# Nanobody variants against the bacterial protease Prp

The target is Prp, a bacterial cysteine protease that trims a ribosomal protein; the chain used here may be one domain of it. The binder is a nanobody, a single antibody domain that reads its target mainly through three loops, CDR1, CDR2 and CDR3. Residues are numbered sequentially along each chain as shown, not by an antibody scheme.

Target sequence: MTRVVYKKNHGHYFECTGHSNYDQNGKDLVCAAVSTLCCTLANSLMEKGIEPIAYEDGAVVIRTSEEDLETSTIFHTVMIGFDCLAEQYGDYIEIF

Starting nanobody: EVQLVESGGGLVQAGGSLRLSCVASGIDIEDDILAWYRQPPGNERDWVATIVEDSPAYADSVKGRFTVSRDNAKNTLYLQMNSLEPEDTATYYCWDFDNNIWGQGTLVTVSS

The two are predicted to dock like this:
């Protein structure tokens, strides 16, 4: 189960954690999609000078006080991606 | 005044346990995203654990050994640390995302 947290309160907080399961093809596809979204978010923010708090296998944690339009749009776009995944693979993704 | 105050740090032998507390005053932590971070000597501050509602998450290095929890009635965040290793030596900080407030830290030293 991939655990995704996103809060917009005096900035942005994002956290993606969870276990990958090697035994099923459907779970492999979800892990690949989740990893791509996390990588996209993290690298887009790093290009703006916003460094992740954690960026490791199994965990991406990002916190920023930046509330500018560009930063907010990056989070919004990536969260649409997670929403799309949850609609199709809701048994594998929980969004808080 | 709004503040977070950590306590419970100290010197412990490898394999031992400690329980850290982070008491909030001036704010109510009930619905907040709360976290523990640690700063090893001479290094940057690393994420340890987060709790959102009653859902915890942990860095890989501490999974299975550390447990984060909160007691909203006492306005306190806890970190139970078991099976401590020398690499767990660090100053531990609590953090409240919603108020963007850090504690002053409590030192944990794990000796071999």
């Amino acid at each position: 189960m991939t655990r995704v947290v996103y809060k917009k309160n005096h900035g942005h907080y994002f956290e993606c954690t969870g276990h990958s399961n090697y035994d099923q093809n459907g779970k492999d596809l979800v892990c690949a999609a989740v990893s791509t979204l996390c990588c996209t978010l993290a690298n887009s923010l790093m290009e703006k000078g916003i460094e992740p708090i954690a960026y490791e296998d199994g965990a991406v944690v990002i916190r920023t006080s930046e509330e500018d339009l560009e930063t907010s749009t990056i989070f919004h776009t990536v969260m649409i991606g997670f929403d799309c995944l949850a609609e199709q693979y809701g048994d594998y993704i929980e969004i808080f | 005044e709004v503040q977070l105050v950590e306590s419970g740090g100290g010197l412990v032998q490898a394999g031992g346990s400690l329980r850290l507390s982070c008491v909030a005053s001036g704010i109510d932590i009930e619905d907040d995203i709360l976290a523990w971070y640690r700063q090893p000597p001479g290094n940057e501050r690393d994420w340890v654990a987060t709790i959102v509602e009653d859902s915890p998450a942990y860095a890989d290095s501490v999974k299975g050994r550390f447990t984060v929890s909160r007691d909203n009635a006492k306005n306190t965040l806890y970190l139970q640390m078991n099976s401590l290793e020398p690499e767990d030596t660090a100053t531990y900080y609590c953090w409240d995302f919603d108020n963007n407030i850090w504690g002053q830290g409590t030192l944990v030293t794990v000796s071999s």

Everything below, structures and outcomes alike, is a prediction model's view of the interface and not a laboratory result.

## The site on the target

The site lay mostly on strands of the target, with a loop residue, N9, at one side and a second loop, D57 and G58, at another. It mixed nonpolar surface (V5, I53, A54, A59, V61, F96) with charged residues: R3, K7 and R63 are positive, E15 and E56 negative. Y13 and T17 sat among them.

In the starting design, binder I33 in CDR1 lay against target K7 and Y13. From CDR2, T50 hydrogen-bonded to Y13 and E15, V52 met V5, S55 held R3 and touched F96, and A57 rested on T17. From CDR3, W95 and F97 covered Y13 and R63, with F97 also reaching N9 and H12. Framework residues Y37 and W47 covered I53, A54, A59 and V61, while binder D60 sat close to target E56, which carries the same charge.

## The CDR2 tip and CDR1

With P56E in place, the binder was predicted to bind the target less readily than the starting design. P56, near the tip of CDR2, had made only slight contact with target R3. The model gave no dependable placement for the glutamate, so its contacts could not be read. Opposite charges attract, but having one near R3 was evidently not enough here, and the contacts do not say why. The starting design remained the reference.

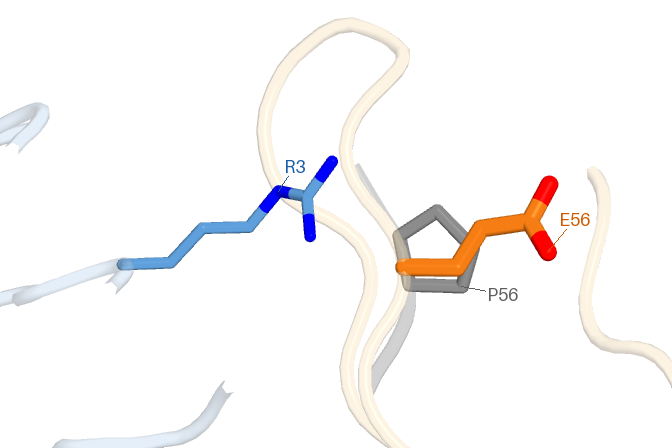
Close-up of P56E, with the old side chain in gray, the new one in orange and target residue R3 in blue. These views use one predicted model apiece and draw its polar contacts as dashes; only those that persist from model to model count as bonds in the text.

Modeling suggested that, upon I33V + D54E, the binder roughly retained its affinity for the target. V33 kept the contacts of I33 with target K7 and Y13, probably because valine is also nonpolar, though smaller. Position 54, in CDR2, had no steady target contact before or after. Elsewhere, F97 gained contact with K7 and W47 lost A59 of the target. Neither mutation was carried forward.

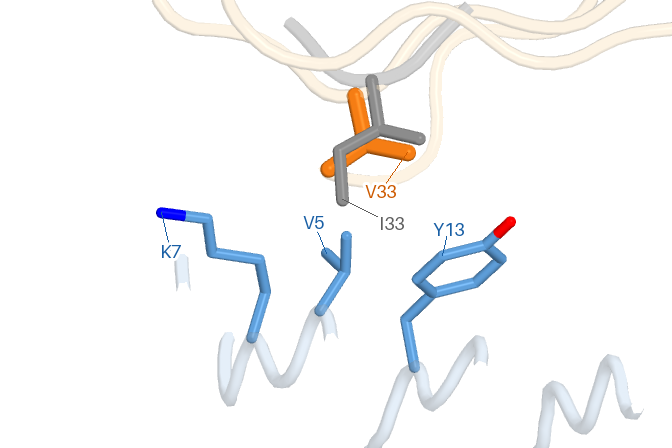
Close-up of I33V, with target residues V5, K7 and Y13.

## Position 97 in CDR3

The F97M variant was predicted to bind more strongly than the starting design. F97 had lain against target N9, H12, Y13 and R63; M97 kept Y13, gave up the other three and took up K7. A plausible reason is that methionine, nonpolar but flexible, suited the surface beside K7 and Y13 better than a rigid aromatic ring. F97M was carried forward, making this the best design so far.

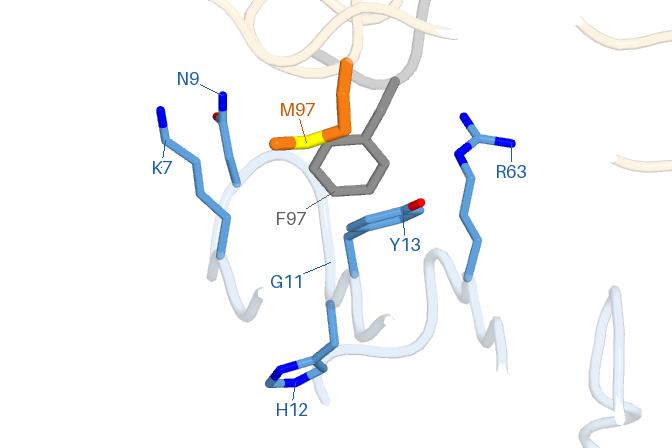
Close-up of F97M, with target residues K7, N9, G11, H12, Y13 and R63.

The predicted effect of M97L on target engagement was comparable to the best design so far. L97 still covered target K7 and Y13, and its backbone added a hydrogen bond to N9. Against that, V52 lost V5, and S55 lost both its side-chain hydrogen bond to R3 and its contact with F96. Leucine and methionine are both nonpolar and similar in size, which may be why they were nearly interchangeable. M97 was kept.

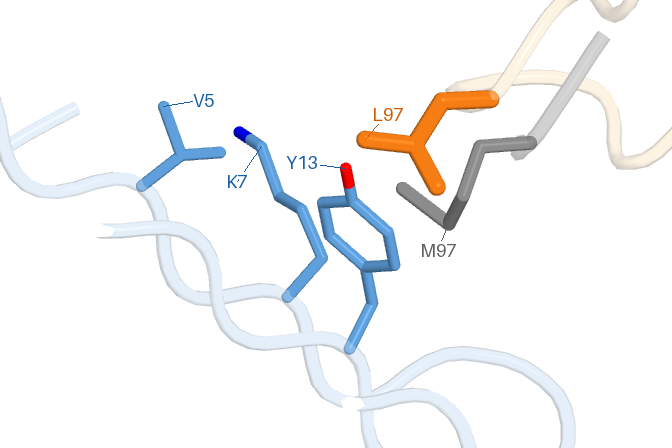
Close-up of M97L, with target residues V5, K7 and Y13.

## Polar and charged contacts across the loops

Bearing the I33T + S55D substitutions, the binder was predicted to bind the target much less strongly. In the best design so far, I33 lay against target K7, while S55 in CDR2 hydrogen-bonded to R3 through both backbone and side chain and also touched F96. Neither new residue was placed reliably. Threonine is more polar than isoleucine and aspartate adds a charge, but the pair cannot show which change mattered. Both were dropped.

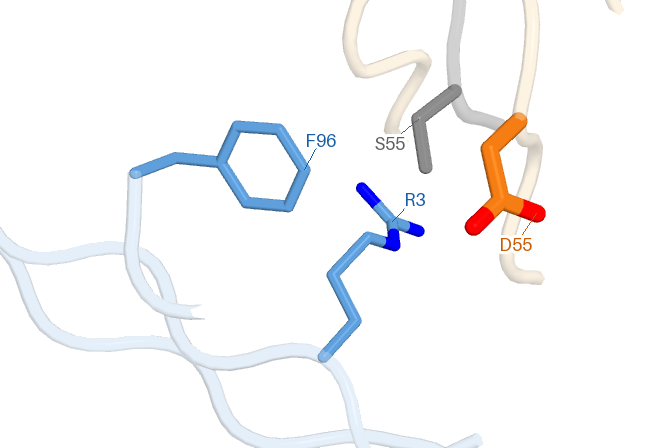
Close-up of S55D, with target residues R3 and F96.

With D98T introduced, the binder was predicted to bind the target far less readily. D98, in CDR3, had formed a salt bridge with target K7, lain against it, and made a backbone hydrogen bond to N9. No trustworthy position emerged for T98. The likely reason is charge: threonine has none, so it cannot pair with the lysine. D98 stayed.

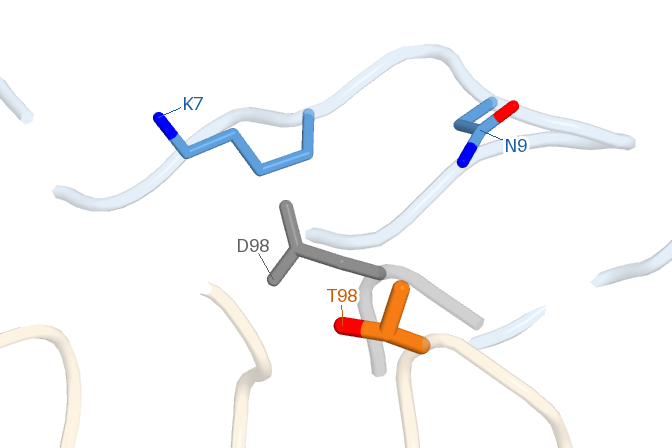
Close-up of D98T, with target residues K7 and N9.

Modeling suggested that, upon T50M, the binder lost a great deal of affinity for the target. T50, at the start of CDR2, had hydrogen-bonded to target E15 and rested against it. The methionine's placement was too uncertain to interpret. Its nonpolar side chain has no hydroxyl to offer the glutamate, which probably counted against it. T50 was retained.

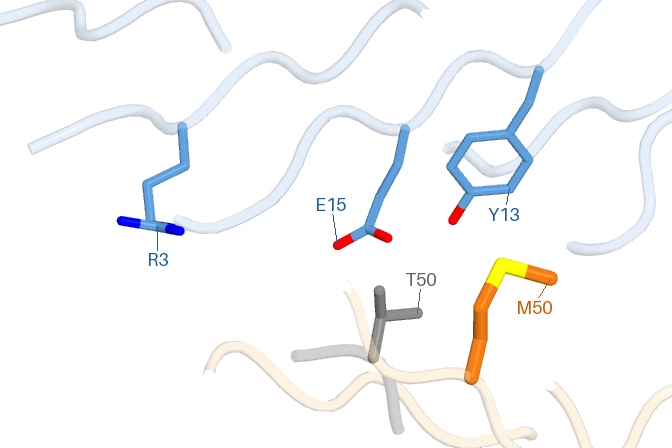
Close-up of T50M, with target residues R3, Y13 and E15.

## The CDR2 strand and its neighbors

The A57V variant was predicted to bind far more weakly. A57, toward the end of CDR2, had lain directly against target R3 and T17. The pose of V57 could not be trusted. Valine is bulkier than alanine, so crowding against those residues is a reasonable inference. The best design so far still differed from the start only by F97M.

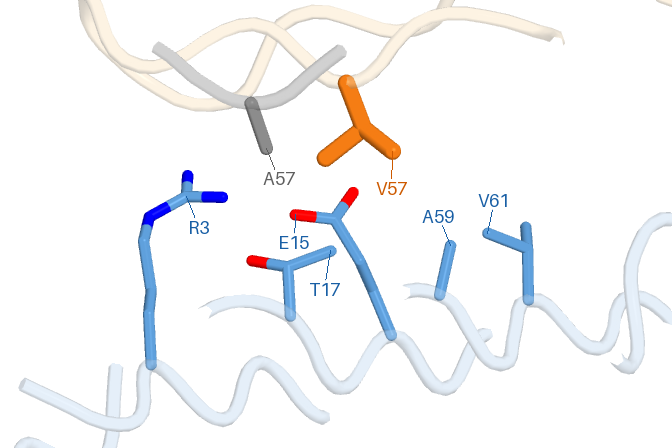
Close-up of A57V, with target residues R3, E15, T17, A59 and V61.

The predicted effect of V52S + D98Y on target engagement was a large reduction relative to the best design so far. V52, in the middle of CDR2, had covered target V5 and F96, and D98 had held K7 and N9 as described above. Neither replacement had a clear position. Tyrosine, like threonine, lacks the negative charge that paired with K7, but the share owed to V52S remained unknown. Neither mutation was kept.

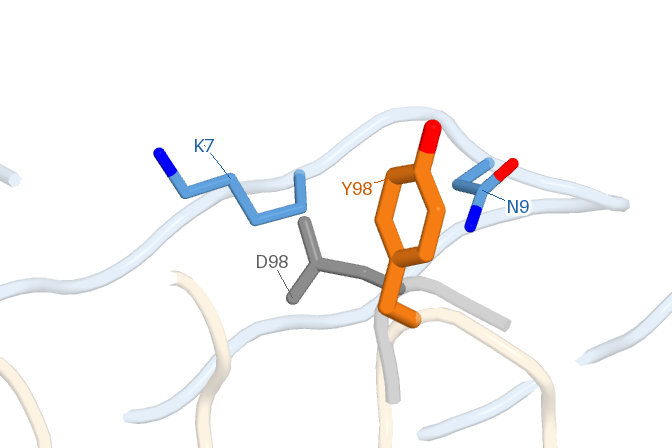
Close-up of D98Y, with target residues K7 and N9.

Bearing V52Y + S55D, the binder was predicted to bind the target much less strongly. The mutations replaced the residue covering target V5 and F96 and the one holding R3 and F96. The model settled on no firm placement for either Y52 or D55. Both mutations changed size or charge at residues in direct contact, so the loss could not be assigned to one of them. V52 and S55 stayed.

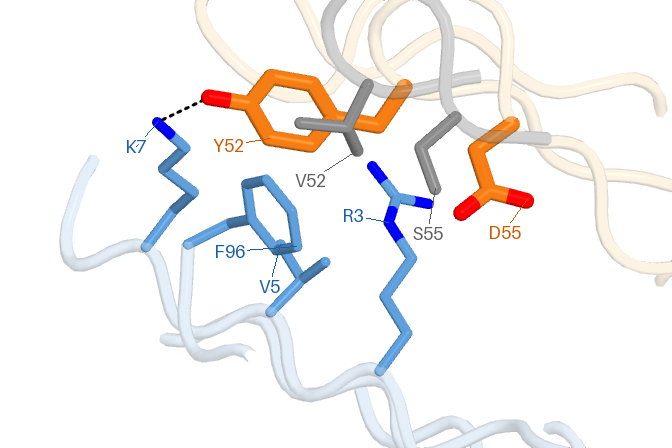
Close-up of V52Y and S55D, with target residues R3, V5, K7 and F96.

With A57G in place, the binder was predicted to bind the target far more readily. G57 made only light contact with target R3, E15 and T17, less than A57 had made with R3 and T17. Meanwhile, the side chain of binder D60 gained a hydrogen bond to the backbone of target G58. Glycine has no side chain beyond a hydrogen, so relief of crowding is a likely reason, and it also fits the result for valine. A57G joined F97M in the best design so far.

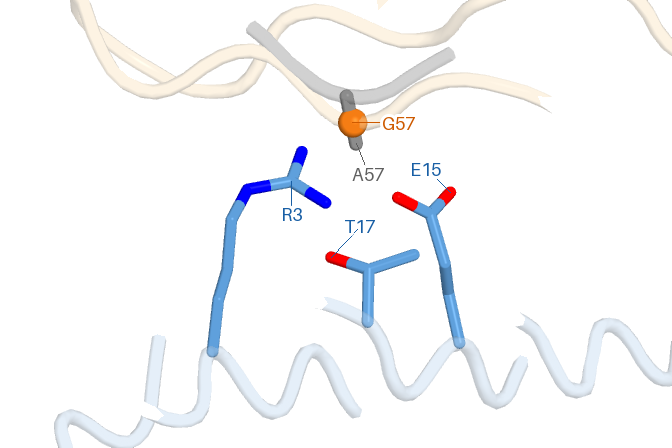
Close-up of A57G, with target residues R3, E15 and T17.

Modeling suggested that, upon V52Q, the binder lost much of its affinity for the target. V52 had lain against target V5 and F96, and no reliable pose was found for the glutamine. Here the mutation stood alone, so the predicted loss belonged to position 52. A polar side chain was probably a poor match for two nonpolar neighbors. V52 was kept.

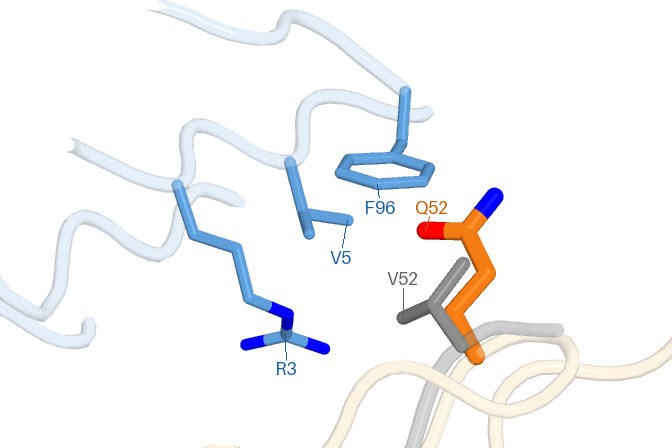
Close-up of V52Q, with target residues R3, V5 and F96.

The V52P + Y58W variant was predicted to bind far more weakly. P52 lay against target R3 instead of V5 and F96, and W58 lost the light contact that Y58, also in CDR2, had made with T17 and A59. W47 gained T17. However, E53 lost F96, S55 lost its side-chain hydrogen bond to R3, and D60 lost its bond to the backbone of G58. Leaving the nonpolar pair V5 and F96 may have been costly, but the two mutations were not separated. Neither was adopted.

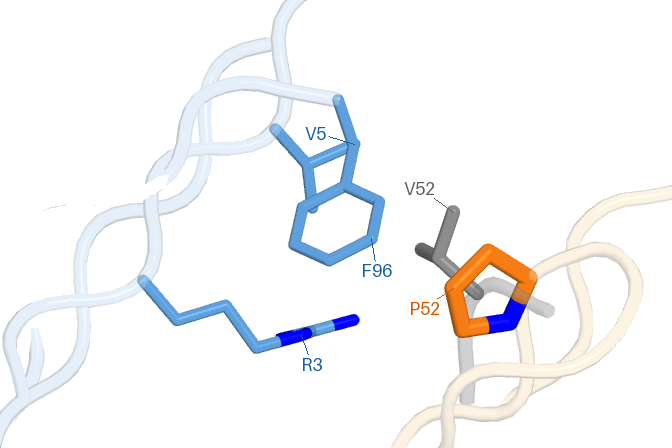
Close-up of V52P, with target residues R3, V5 and F96.

The predicted effect of I51E on target engagement was comparable to the best design so far. I51, in CDR2, had only grazed target R3, and E51 made no steady contact. Elsewhere, I33 gained V5 and Y13, and D98 gained contact with K7. A residue so lightly engaged could probably change polarity at little cost. The best design so far kept I51.

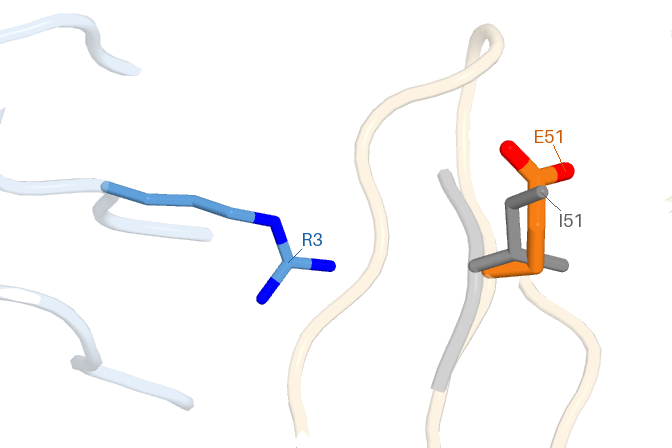
Close-up of I51E, with target residue R3.

## Residues without target contact

Bearing L34T + N100D, the binder was predicted to bind the target more strongly. Position 34 is in CDR1 and position 100 in CDR3, and neither made steady contact with the target before or after. Around them, I33 gained target V5 and Y13, and the side chain of D60 gained a hydrogen bond to the backbone of D57. The contacts do not fully explain the predicted gain: I51E had brought the same new I33 contacts without one. The two mutations were carried forward together, with their separate effects unknown.

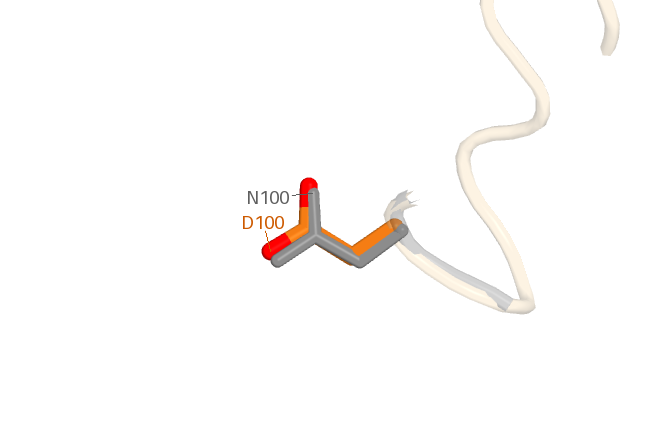
Close-up of N100D, with no target residue close enough to be drawn.

## The CDR2 tip and CDR1 again

With S55E + P56Y introduced, the binder was predicted to bind the target far less readily. S55 had held target R3 through backbone and side chain and touched F96, while P56 had only brushed R3. Neither new side chain was placed with any certainty. Both are much larger than serine or proline, which may have disturbed the tip, but the pair does not show which mattered. S55 and P56 stayed.

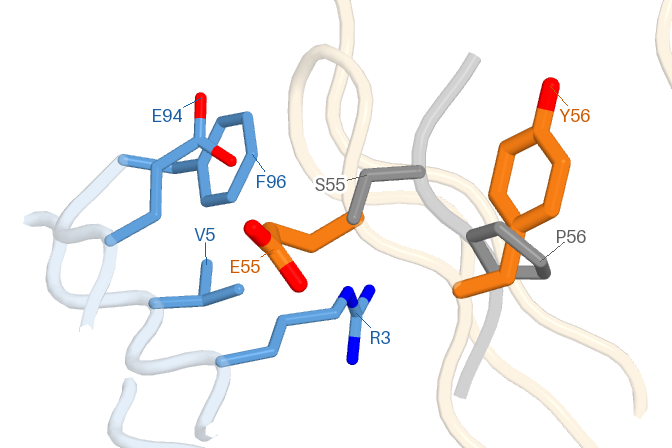
Close-up of S55E and P56Y, with the variant laid onto the earlier design's pose and target residues R3, V5, E94 and F96.

Modeling suggested that, upon P56K + A59G, the binder lost much of its affinity for the target. K56 still only brushed target R3, and G59, at the end of CDR2, made the same slight contact with target E56 as A59 of the binder had. S55 gained contact with R3, while D60 lost its hydrogen bond to the backbone of D57. Lysine and arginine repel each other, a possible contributor, though these small shifts hardly account for so large a loss. Neither mutation was kept.

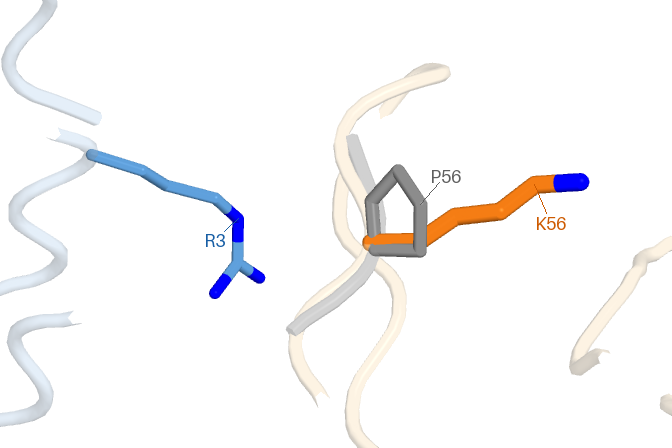
Close-up of P56K, with target residue R3.

The I33N variant was predicted to bind far more weakly. I33 had covered target V5, K7 and Y13; N33 made only slight contact with K7. W47 gained T17, E53 formed a salt bridge with K7, and D98 gained a hydrogen bond to N9. In exchange, D98 lost its salt bridge and packing with K7, and D60 lost its bond to the backbone of D57. Asparagine's polarity probably suited this largely nonpolar contact poorly. I33 was retained.

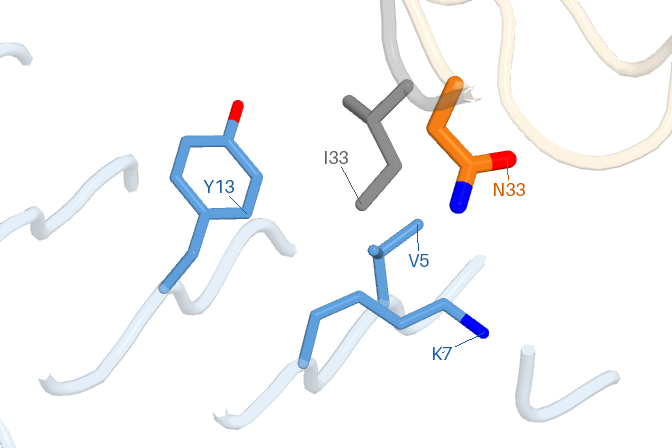
Close-up of I33N, with target residues V5, K7 and Y13.

## The resulting interface

The best design overall carried L34T, A57G, F97M and N100D, and was predicted to bind far better than the starting nanobody.

Final nanobody: EVQLVESGGGLVQAGGSLRLSCVASGIDIEDDITAWYRQPPGNERDWVATIVEDSPGYADSVKGRFTVSRDNAKNTLYLQMNSLEPEDTATYYCWDMDNDIWGQGTLVTVSS

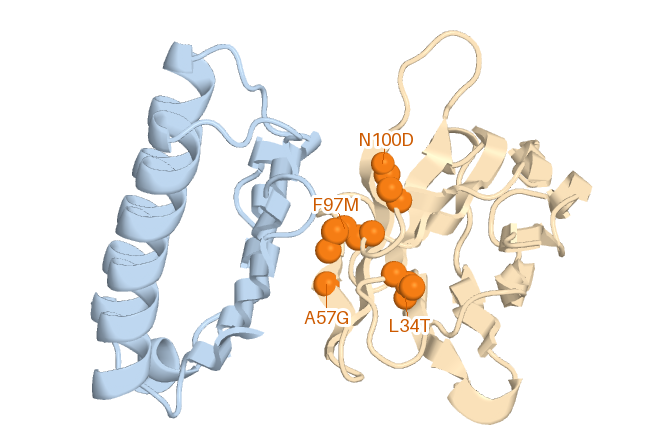
The whole final complex, with the target in pale blue, the binder in pale orange and the side chains that differ from the start as orange spheres.

## What this target wants from a binder

The predictions favored a nonpolar center. Position 33 needed a side chain such as isoleucine to cover target V5, K7 and Y13; valine was tolerated alongside D54E, asparagine was strongly disfavored, and threonine fared badly in a pair. Position 52 called for valine against V5 and F96. Glutamine alone was strongly disfavored there, while serine, tyrosine and proline failed only in company, so their own effects are less certain. At position 97, methionine was preferred to phenylalanine, with leucine about equal to methionine.

Around that center, charge and hydrogen bonding mattered. The predictions favored a negative residue at 98 to pair with target K7, and threonine at 50 to meet E15. Serine at 55 held R3, and every acidic replacement there came with a large predicted loss, though always beside another mutation. D60 appeared useful through its bonds to the backbone of D57 and G58, despite its like charge near target E56. It was never varied, nor were Y37, W47 and W95, so their importance rests on contacts alone.

Space was tight at position 57, where glycine was favored over alanine and valine was strongly disfavored. Proline at 56 was best left alone: glutamate was predicted to be worse by itself, and lysine and tyrosine were in pairs that fared far worse. Position 51 tolerated a charge. L34T and N100D helped as a pair without touching the target, a reminder that contacts do not explain every predicted gain.